Researcher: The target is a DUF192 domain-containing protein from Mesoaciditogaceae, with this sequence: MSEKSREFFAEWLFDHKPEVVVINSIGMVEFFRIPFRISLKYIGNSYLFAVQIEKGERFELEIESDFNALCSDKYDAHTLLIVDSKSSIEIVEDYKV

The starting nanobody, numbered sequentially along the chain, is: QVQLVESGGGLVQAGGSLRLSCAASGRVSGIDEYGWFRQAPGKEREFVAVVDWDGDYTDYAHSVKGRFTISRDNAKNTVYLQMNSLKPEDTAVYYCAVQGFDDFSGQFVYWGQGTQVTVSS

Modeller: Every structure here is computed, and every gain, loss or neutral effect is an estimate rather than a measurement.

Researcher: What does G30S+D32R+Y57F+V98I do?

Modeller: Predicted affinity is far lower, and no reliable pose emerges. Binder D32 in CDR1 forms a salt bridge with target R37, so arginine there may bring repulsion. F57 in CDR2 also lacks the hydroxyl for hydrogen bonding to the target's Y42 backbone. The starting design remains the template for further substitutions.

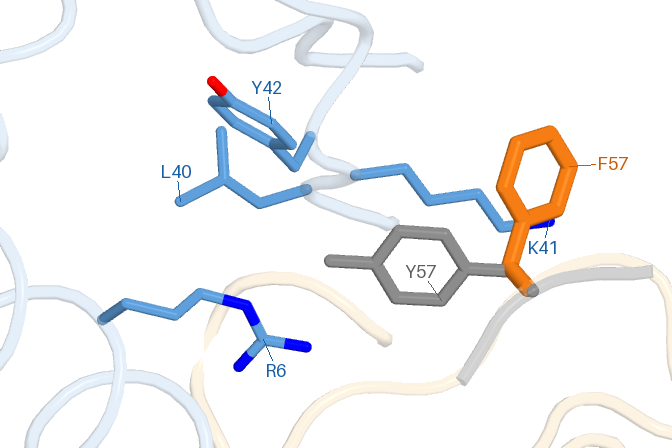
Y57F overlaid on the earlier pose near target R6, L40, K41 and Y42, with the old side chain gray, the new one orange and target residues blue. Only one of the repeated predictions is pictured each time, with dashes for its possible hydrogen bonds; some don't hold up in repeat predictions, and the text doesn't count them.

Researcher: And D52Q+S105Y?

Modeller: It is predicted to bind worse, with an uncertain pose. Glutamine removes the charge pairing CDR2's D52 with target K41, while tyrosine adds bulk where CDR3's S105 grazes target K17. Either could be responsible.

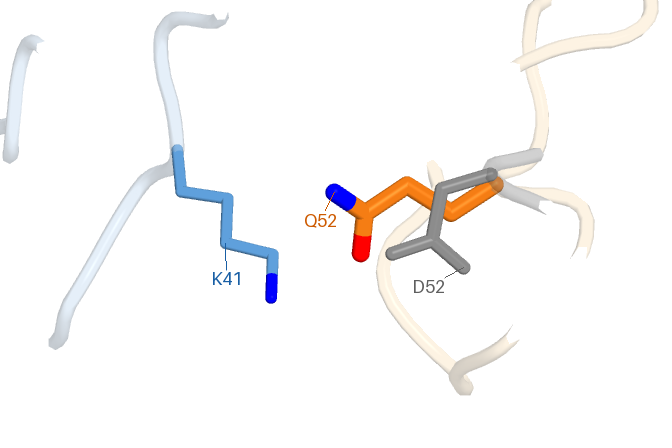
D52Q beside target K41.

Researcher: What about D32E+Y34L+D59L+A97K?

Modeller: Computed binding goes down sharply, leaving no dependable pose. Leucine cannot keep binder D59's salt bridge to target R6. Lysine also puts a long, charged chain where the small A97 sits against target F14, probably a poor fit.

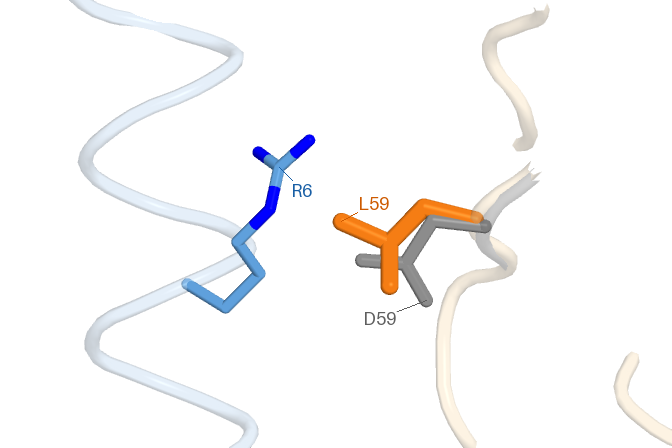
D59L overlaid on the earlier pose near target R6.

Researcher: How does G30F+E33D+Y34F+D103S fare?

Modeller: The predicted effect is strongly negative, and the pose is unresolved. The three original CDR1 residues only brush the target, and D103 in CDR3 has no stable contact, so the contacts explain little. Replacing glycine might distort the loop.

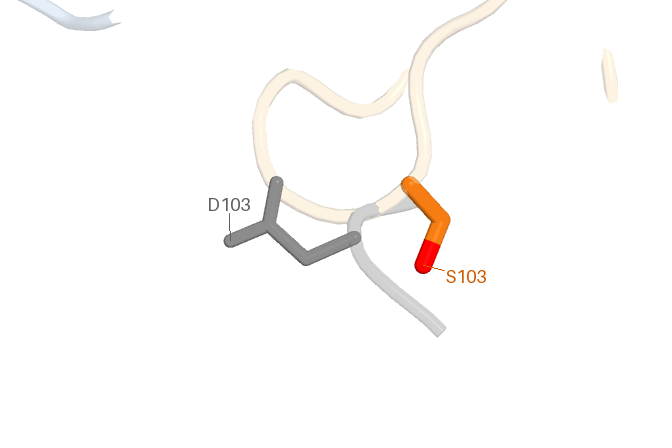
D103S, with no target residue close enough to draw.

Researcher: What happens with Y57D alone?

Modeller: Predicted affinity decreases, with no trustworthy pose. Binder Y57 lies against target K41 and Y42 and hydrogen bonds to the latter's backbone. Aspartate could complement the lysine's charge, but the ring's broad surface seems more valuable.

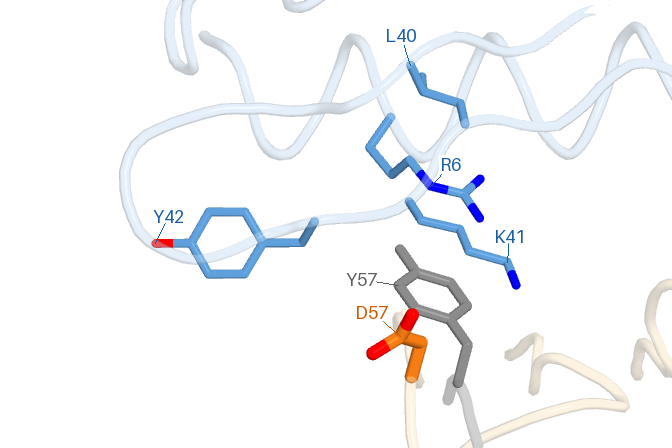
Y57D near target R6, L40, K41 and Y42.

Researcher: And Y57W+Q99R+S105G+V109I?

Modeller: This is predicted to bind better and becomes the template. In CDR3, V109 contacts only target F14, whereas the larger isoleucine also reaches D15, H16 and K17. R99 keeps glutamine's packing on target L13 and F14, and G105 grazes P35. W57 stays against target K41 but loses the Y42 contacts. Elsewhere, binder Q107 gains a hydrogen bond to the target's P18 backbone, and binder Y60's backbone gains one to R6. Broader packing plausibly helps, though no substitution is isolated.

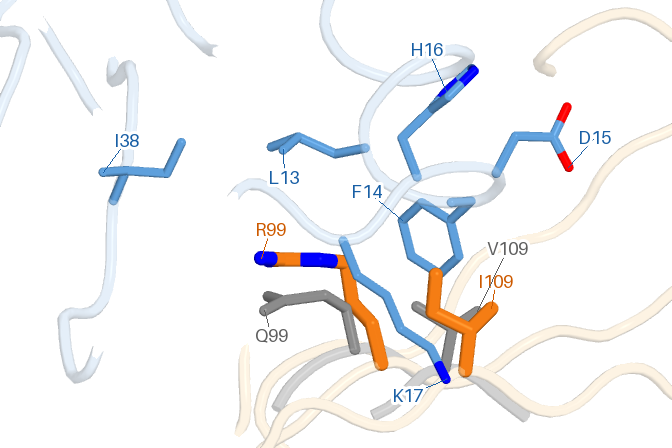
V109I and Q99R with target L13, F14, D15, H16, K17 and I38.

Researcher: What does E33Y+D59W give?

Modeller: Computed binding goes down, so the template stays. Binder Y33 packs on target F14, which glutamate only brushes, and hydrogen bonds to the I38 backbone. W59 rests on target R6 and L40, but the salt bridge to R6 disappears, as does binder Y60's hydrogen bond to it. Those polar links may be worth more than the added packing.

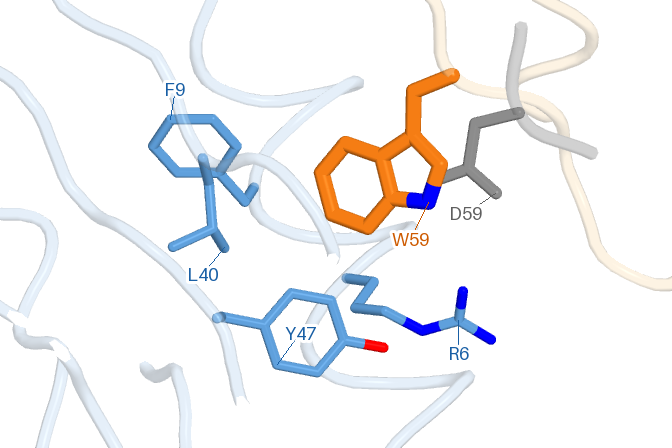
D59W among target R6, F9, L40 and Y47.

Researcher: How about W57S+F101I+D102V+Q107E?

Modeller: Predicted affinity is much lower, without a credible pose. The binder gives up two rings, W57 against target K41 and F101 against F36 and R37. It also gains a charge where Q107 bonds to the target's P18 backbone. The causes cannot be separated.

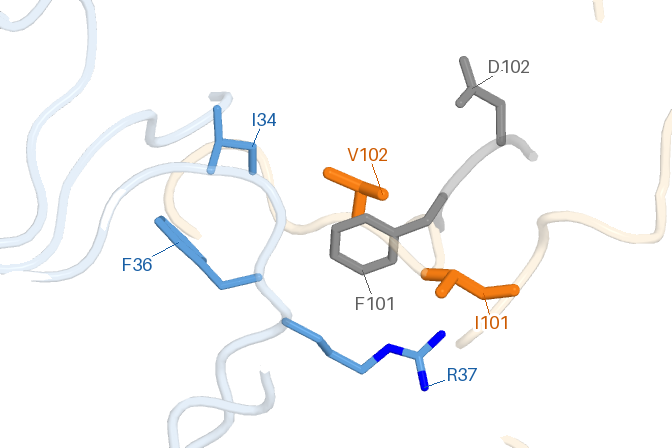
F101I and D102V overlaid on the earlier pose near target I34, F36 and R37.

Researcher: What about Y34N?

Modeller: Predicted affinity is about the same, and the template is kept. Both side chains merely skim target F14, so this CDR1 ring appears dispensable. Binder D32's packing on target R37 and binder Y60's bond to R6 lapse without evident cost.

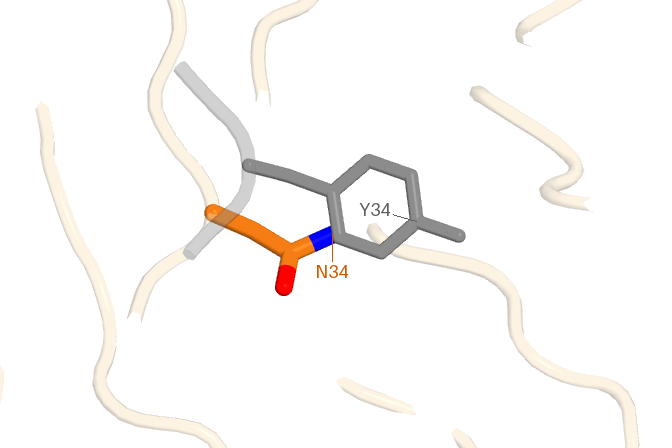
Y34N, with no target residue near enough to show.

Researcher: And F108S?

Modeller: The predicted effect is neutral, so it is not carried forward. F108 in CDR3 only grazes target K17, and serine makes no lasting contact. Binder Q107 loses its contacts with target K17, P18 and I34, while R99 gains a hydrogen bond to the target's I38 backbone, perhaps compensating.

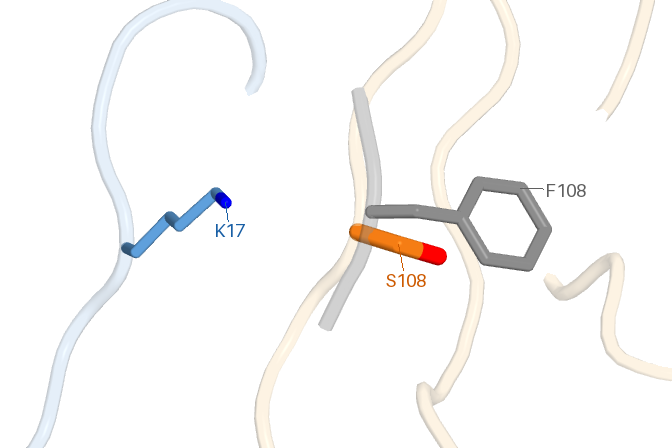
F108S beside target K17.

Researcher: What comes of Y34M+W57S+R99D+Q107E?

Modeller: It is predicted to bind far worse, and its placement is uncertain. Aspartate reverses binder R99's charge and shortens the chain lying against target L13 and F14. Losing the W57 ring and charging position 107 may add to the cost.

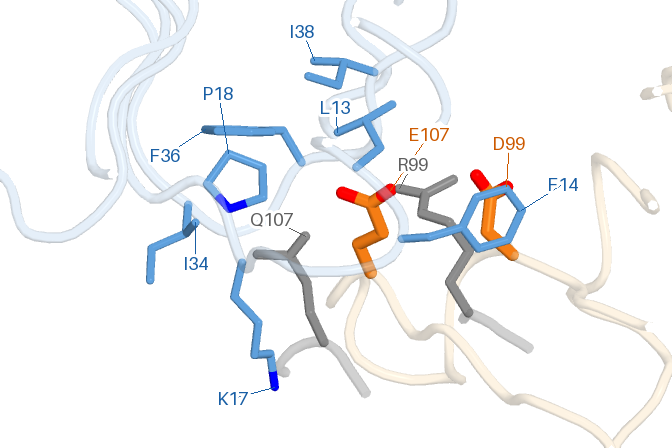
Q107E and R99D near target L13, F14, K17, P18, I34, F36 and I38.

Researcher: And W57Y+Q107E?

Modeller: Predicted affinity decreases steeply, with no reliable pose. Tyrosine at binder position 57 is compatible with the starting interface, so suspicion falls on E107. Unlike glutamine, glutamate cannot donate a side-chain hydrogen bond to a backbone carbonyl such as that of target P18.

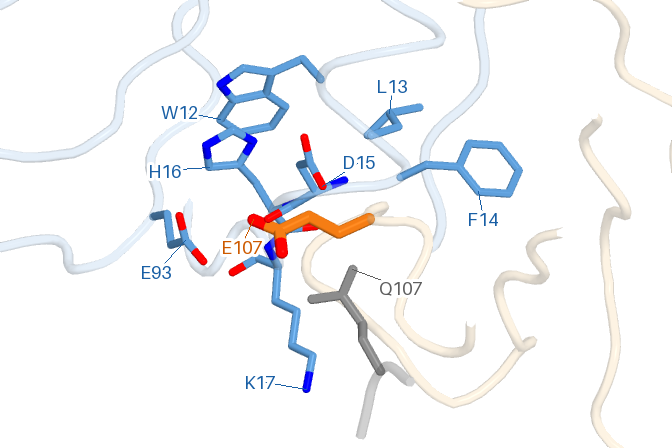
Q107E overlaid on the earlier pose near target W12 through K17 and E93.

Researcher: What does S29F+E33D+Q107E+I109D do?

Modeller: The predicted effect is strongly negative, and no pose is convincing. Alongside Q107E, aspartate replaces the hydrophobic I109 that covers target F14 through K17, and it may repel target D15. The original CDR1 residues, S29 and E33, make little or no contact.

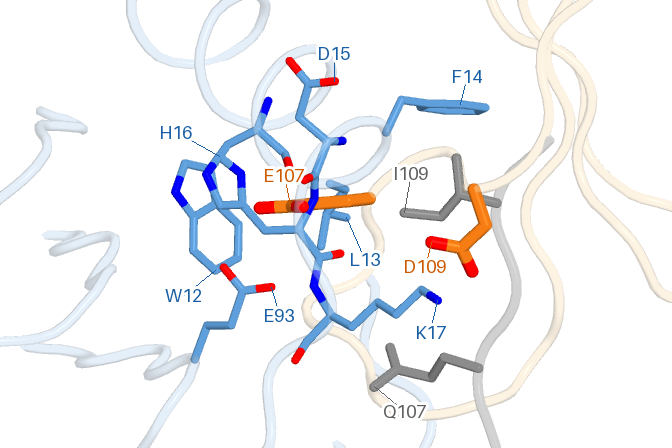
I109D and Q107E overlaid on the earlier pose near target W12 through K17 and E93.

Researcher: How does Y34M+V50F+R99W+G105F compare?

Modeller: Computed binding drops a long way, leaving the pose undetermined. Binder V50 in CDR2 and R99 already fit against target F14, so large rings may crowd it. F105 adds further bulk where glycine skims target P35.

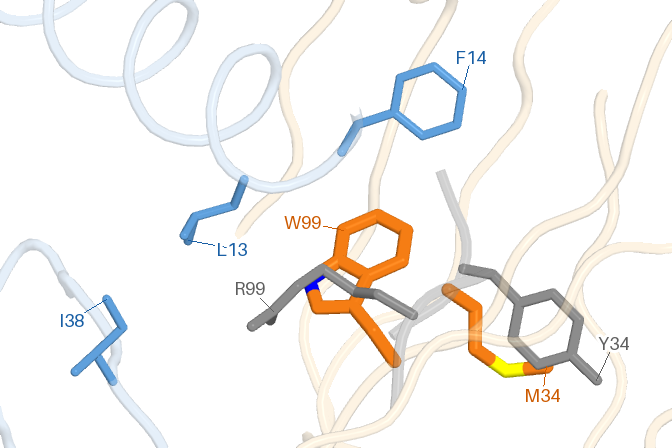
R99W and Y34M near target L13, F14 and I38.

Researcher: What about F101N?

Modeller: Predicted affinity increases, making this the new template. In CDR3, phenylalanine packs on target F36 and R37, while asparagine keeps only R37. Three hydrogen bonds appear elsewhere: from binder G30's backbone to target R37, and from W57 and R99 to the target's Y42 and I38 backbones. The smaller, polar residue may let the loops settle more favorably.

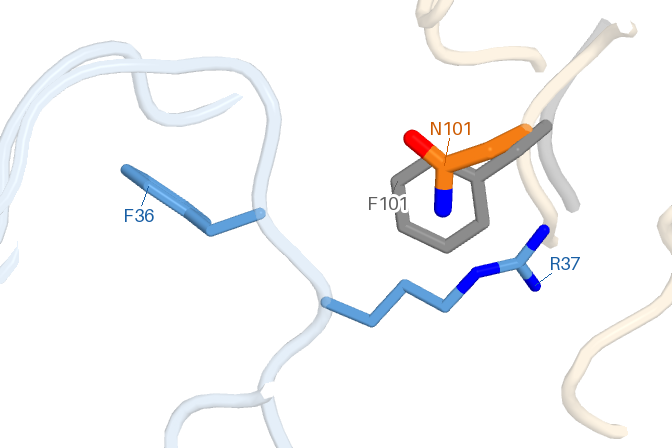
F101N beside target F36 and R37.

Researcher: And Q107K?

Modeller: It is predicted to bind much worse, with no dependable pose. Binder Q107 lies against target K17 and bonds to the P18 backbone, and lysine could repel K17. Since glutamate also appears only in poor variants, a neutral amide seems to suit this spot better than either charge.

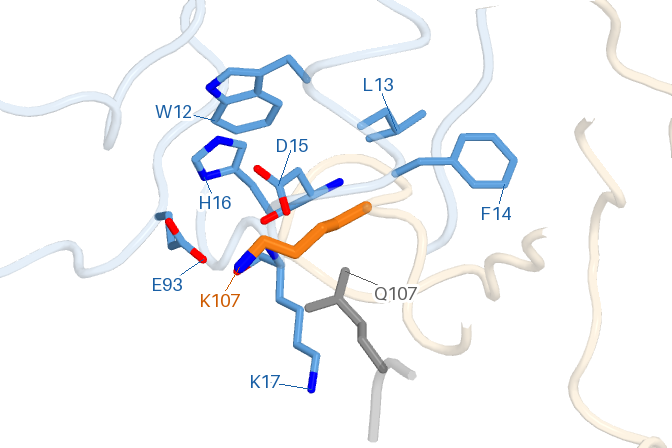
Q107K overlaid on the earlier pose near target W12 through K17 and E93.

Researcher: What does Y34E+D52A give?

Modeller: The predicted effect is positive, and both substitutions enter the template. The contacts do not explain the gain. Binder E34, like tyrosine, only brushes target F14, and A52 gives up the salt bridge to K41. Binder W57's bond to target Y42 and binder H62's contacts with E3 also vanish. That salt bridge therefore looks dispensable, and its loss may not explain the D52Q+S105Y result.

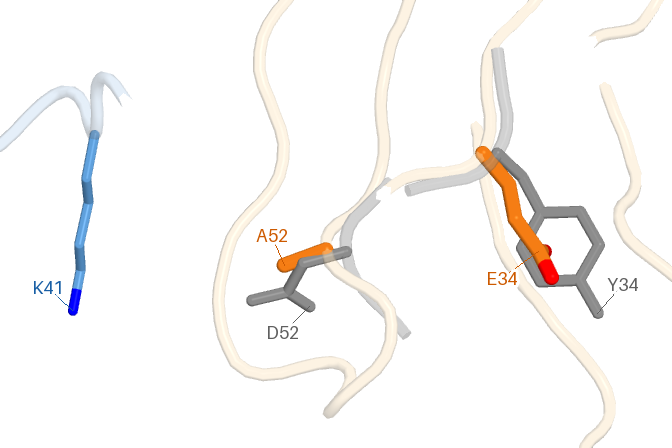
Y34E and D52A with target K41.

Researcher: How about N101G+D103Y+G105Y+I109F?

Modeller: Predicted affinity is far lower. G101 retains only a faint touch of target R37, where asparagine packs against it. Y103 gains packing on target P35 and E54, Y105 finds no stable partner, and F109 covers the same residues as isoleucine. Weaker packing on R37 or a strained CDR3 could outweigh the additions.

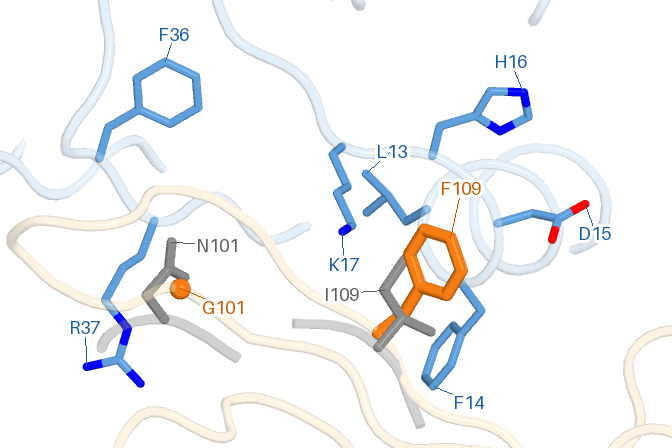
I109F and N101G with target L13 through K17, F36 and R37.

Researcher: And W57S+R99D+Q107V+I109D?

Modeller: Computed binding goes down heavily, and the pose is unresolved. Serine removes the ring against target K41. Neither D99 nor V107 has a side chain able to donate the template's hydrogen bonds to the target's I38 and P18 backbones. The two aspartates also flank target F14, probably an unfavorable place for short, charged groups.

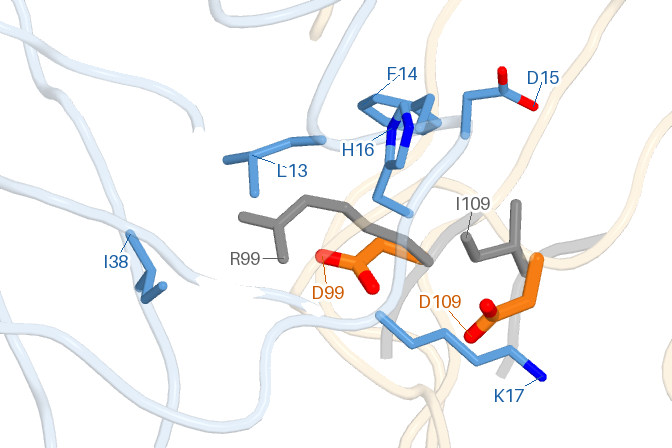
I109D and R99D overlaid on the earlier pose near target L13 through K17 and I38.

Researcher: Which design is best overall?

Modeller: The one carrying Y34E+D52A+Y57W+Q99R+F101N+S105G+V109I. It is predicted to bind far better than the starting nanobody, with a confidently modelled interface.

Its sequence is: QVQLVESGGGLVQAGGSLRLSCAASGRVSGIDEEGWFRQAPGKEREFVAVVAWDGDWTDYAHSVKGRFTISRDNAKNTVYLQMNSLKPEDTAVYYCAVRGNDDFGGQFIYWGQGTQVTVSS

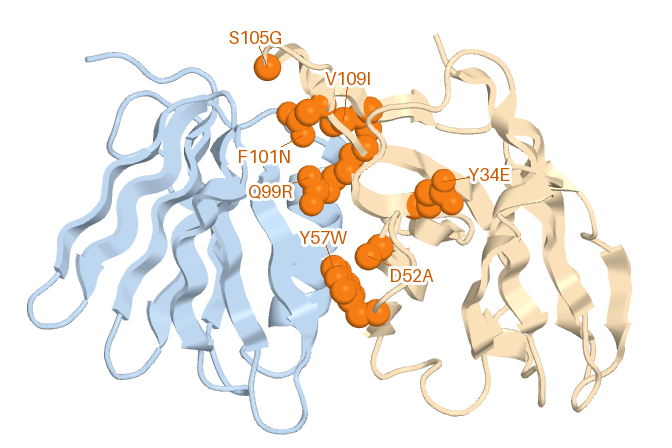
The final complex, with the target pale blue, the binder pale orange and side chains that differ from the start as orange spheres.

Researcher: What does this target want from a binder?

Modeller: The predictions favor a close, largely hydrophobic fit around target F14. Binder F37, V50, A97, I109 and W111 surround it, along with E33 and R99, while framework F47 lies on the same helix at target E7, A10 and E11. The best design has a small residue at binder position 97, a long arginine at 99 that reaches the target's I38 backbone, and a branched hydrophobic chain at 109.

Around that core, acidic binder residues meet basic target residues: D32 with R37, D59 with R6 and D56 with K41, which D52 need not pair with. The predictions also favor an aromatic ring at binder position 57 against target K41, asparagine over phenylalanine at 101, and glutamine at 107. Positions 34 and 108 tolerate losing their rings.

The clearest substitutions to avoid are aspartate at binder position 57 and lysine at 107, each unfavorable alone. Glutamate at 107, aspartate at 99 or 109, bulk at 50, 97 or 105, and loss of the acids at 32 or 59 also accompany lower predicted affinity, though only in combination with other changes.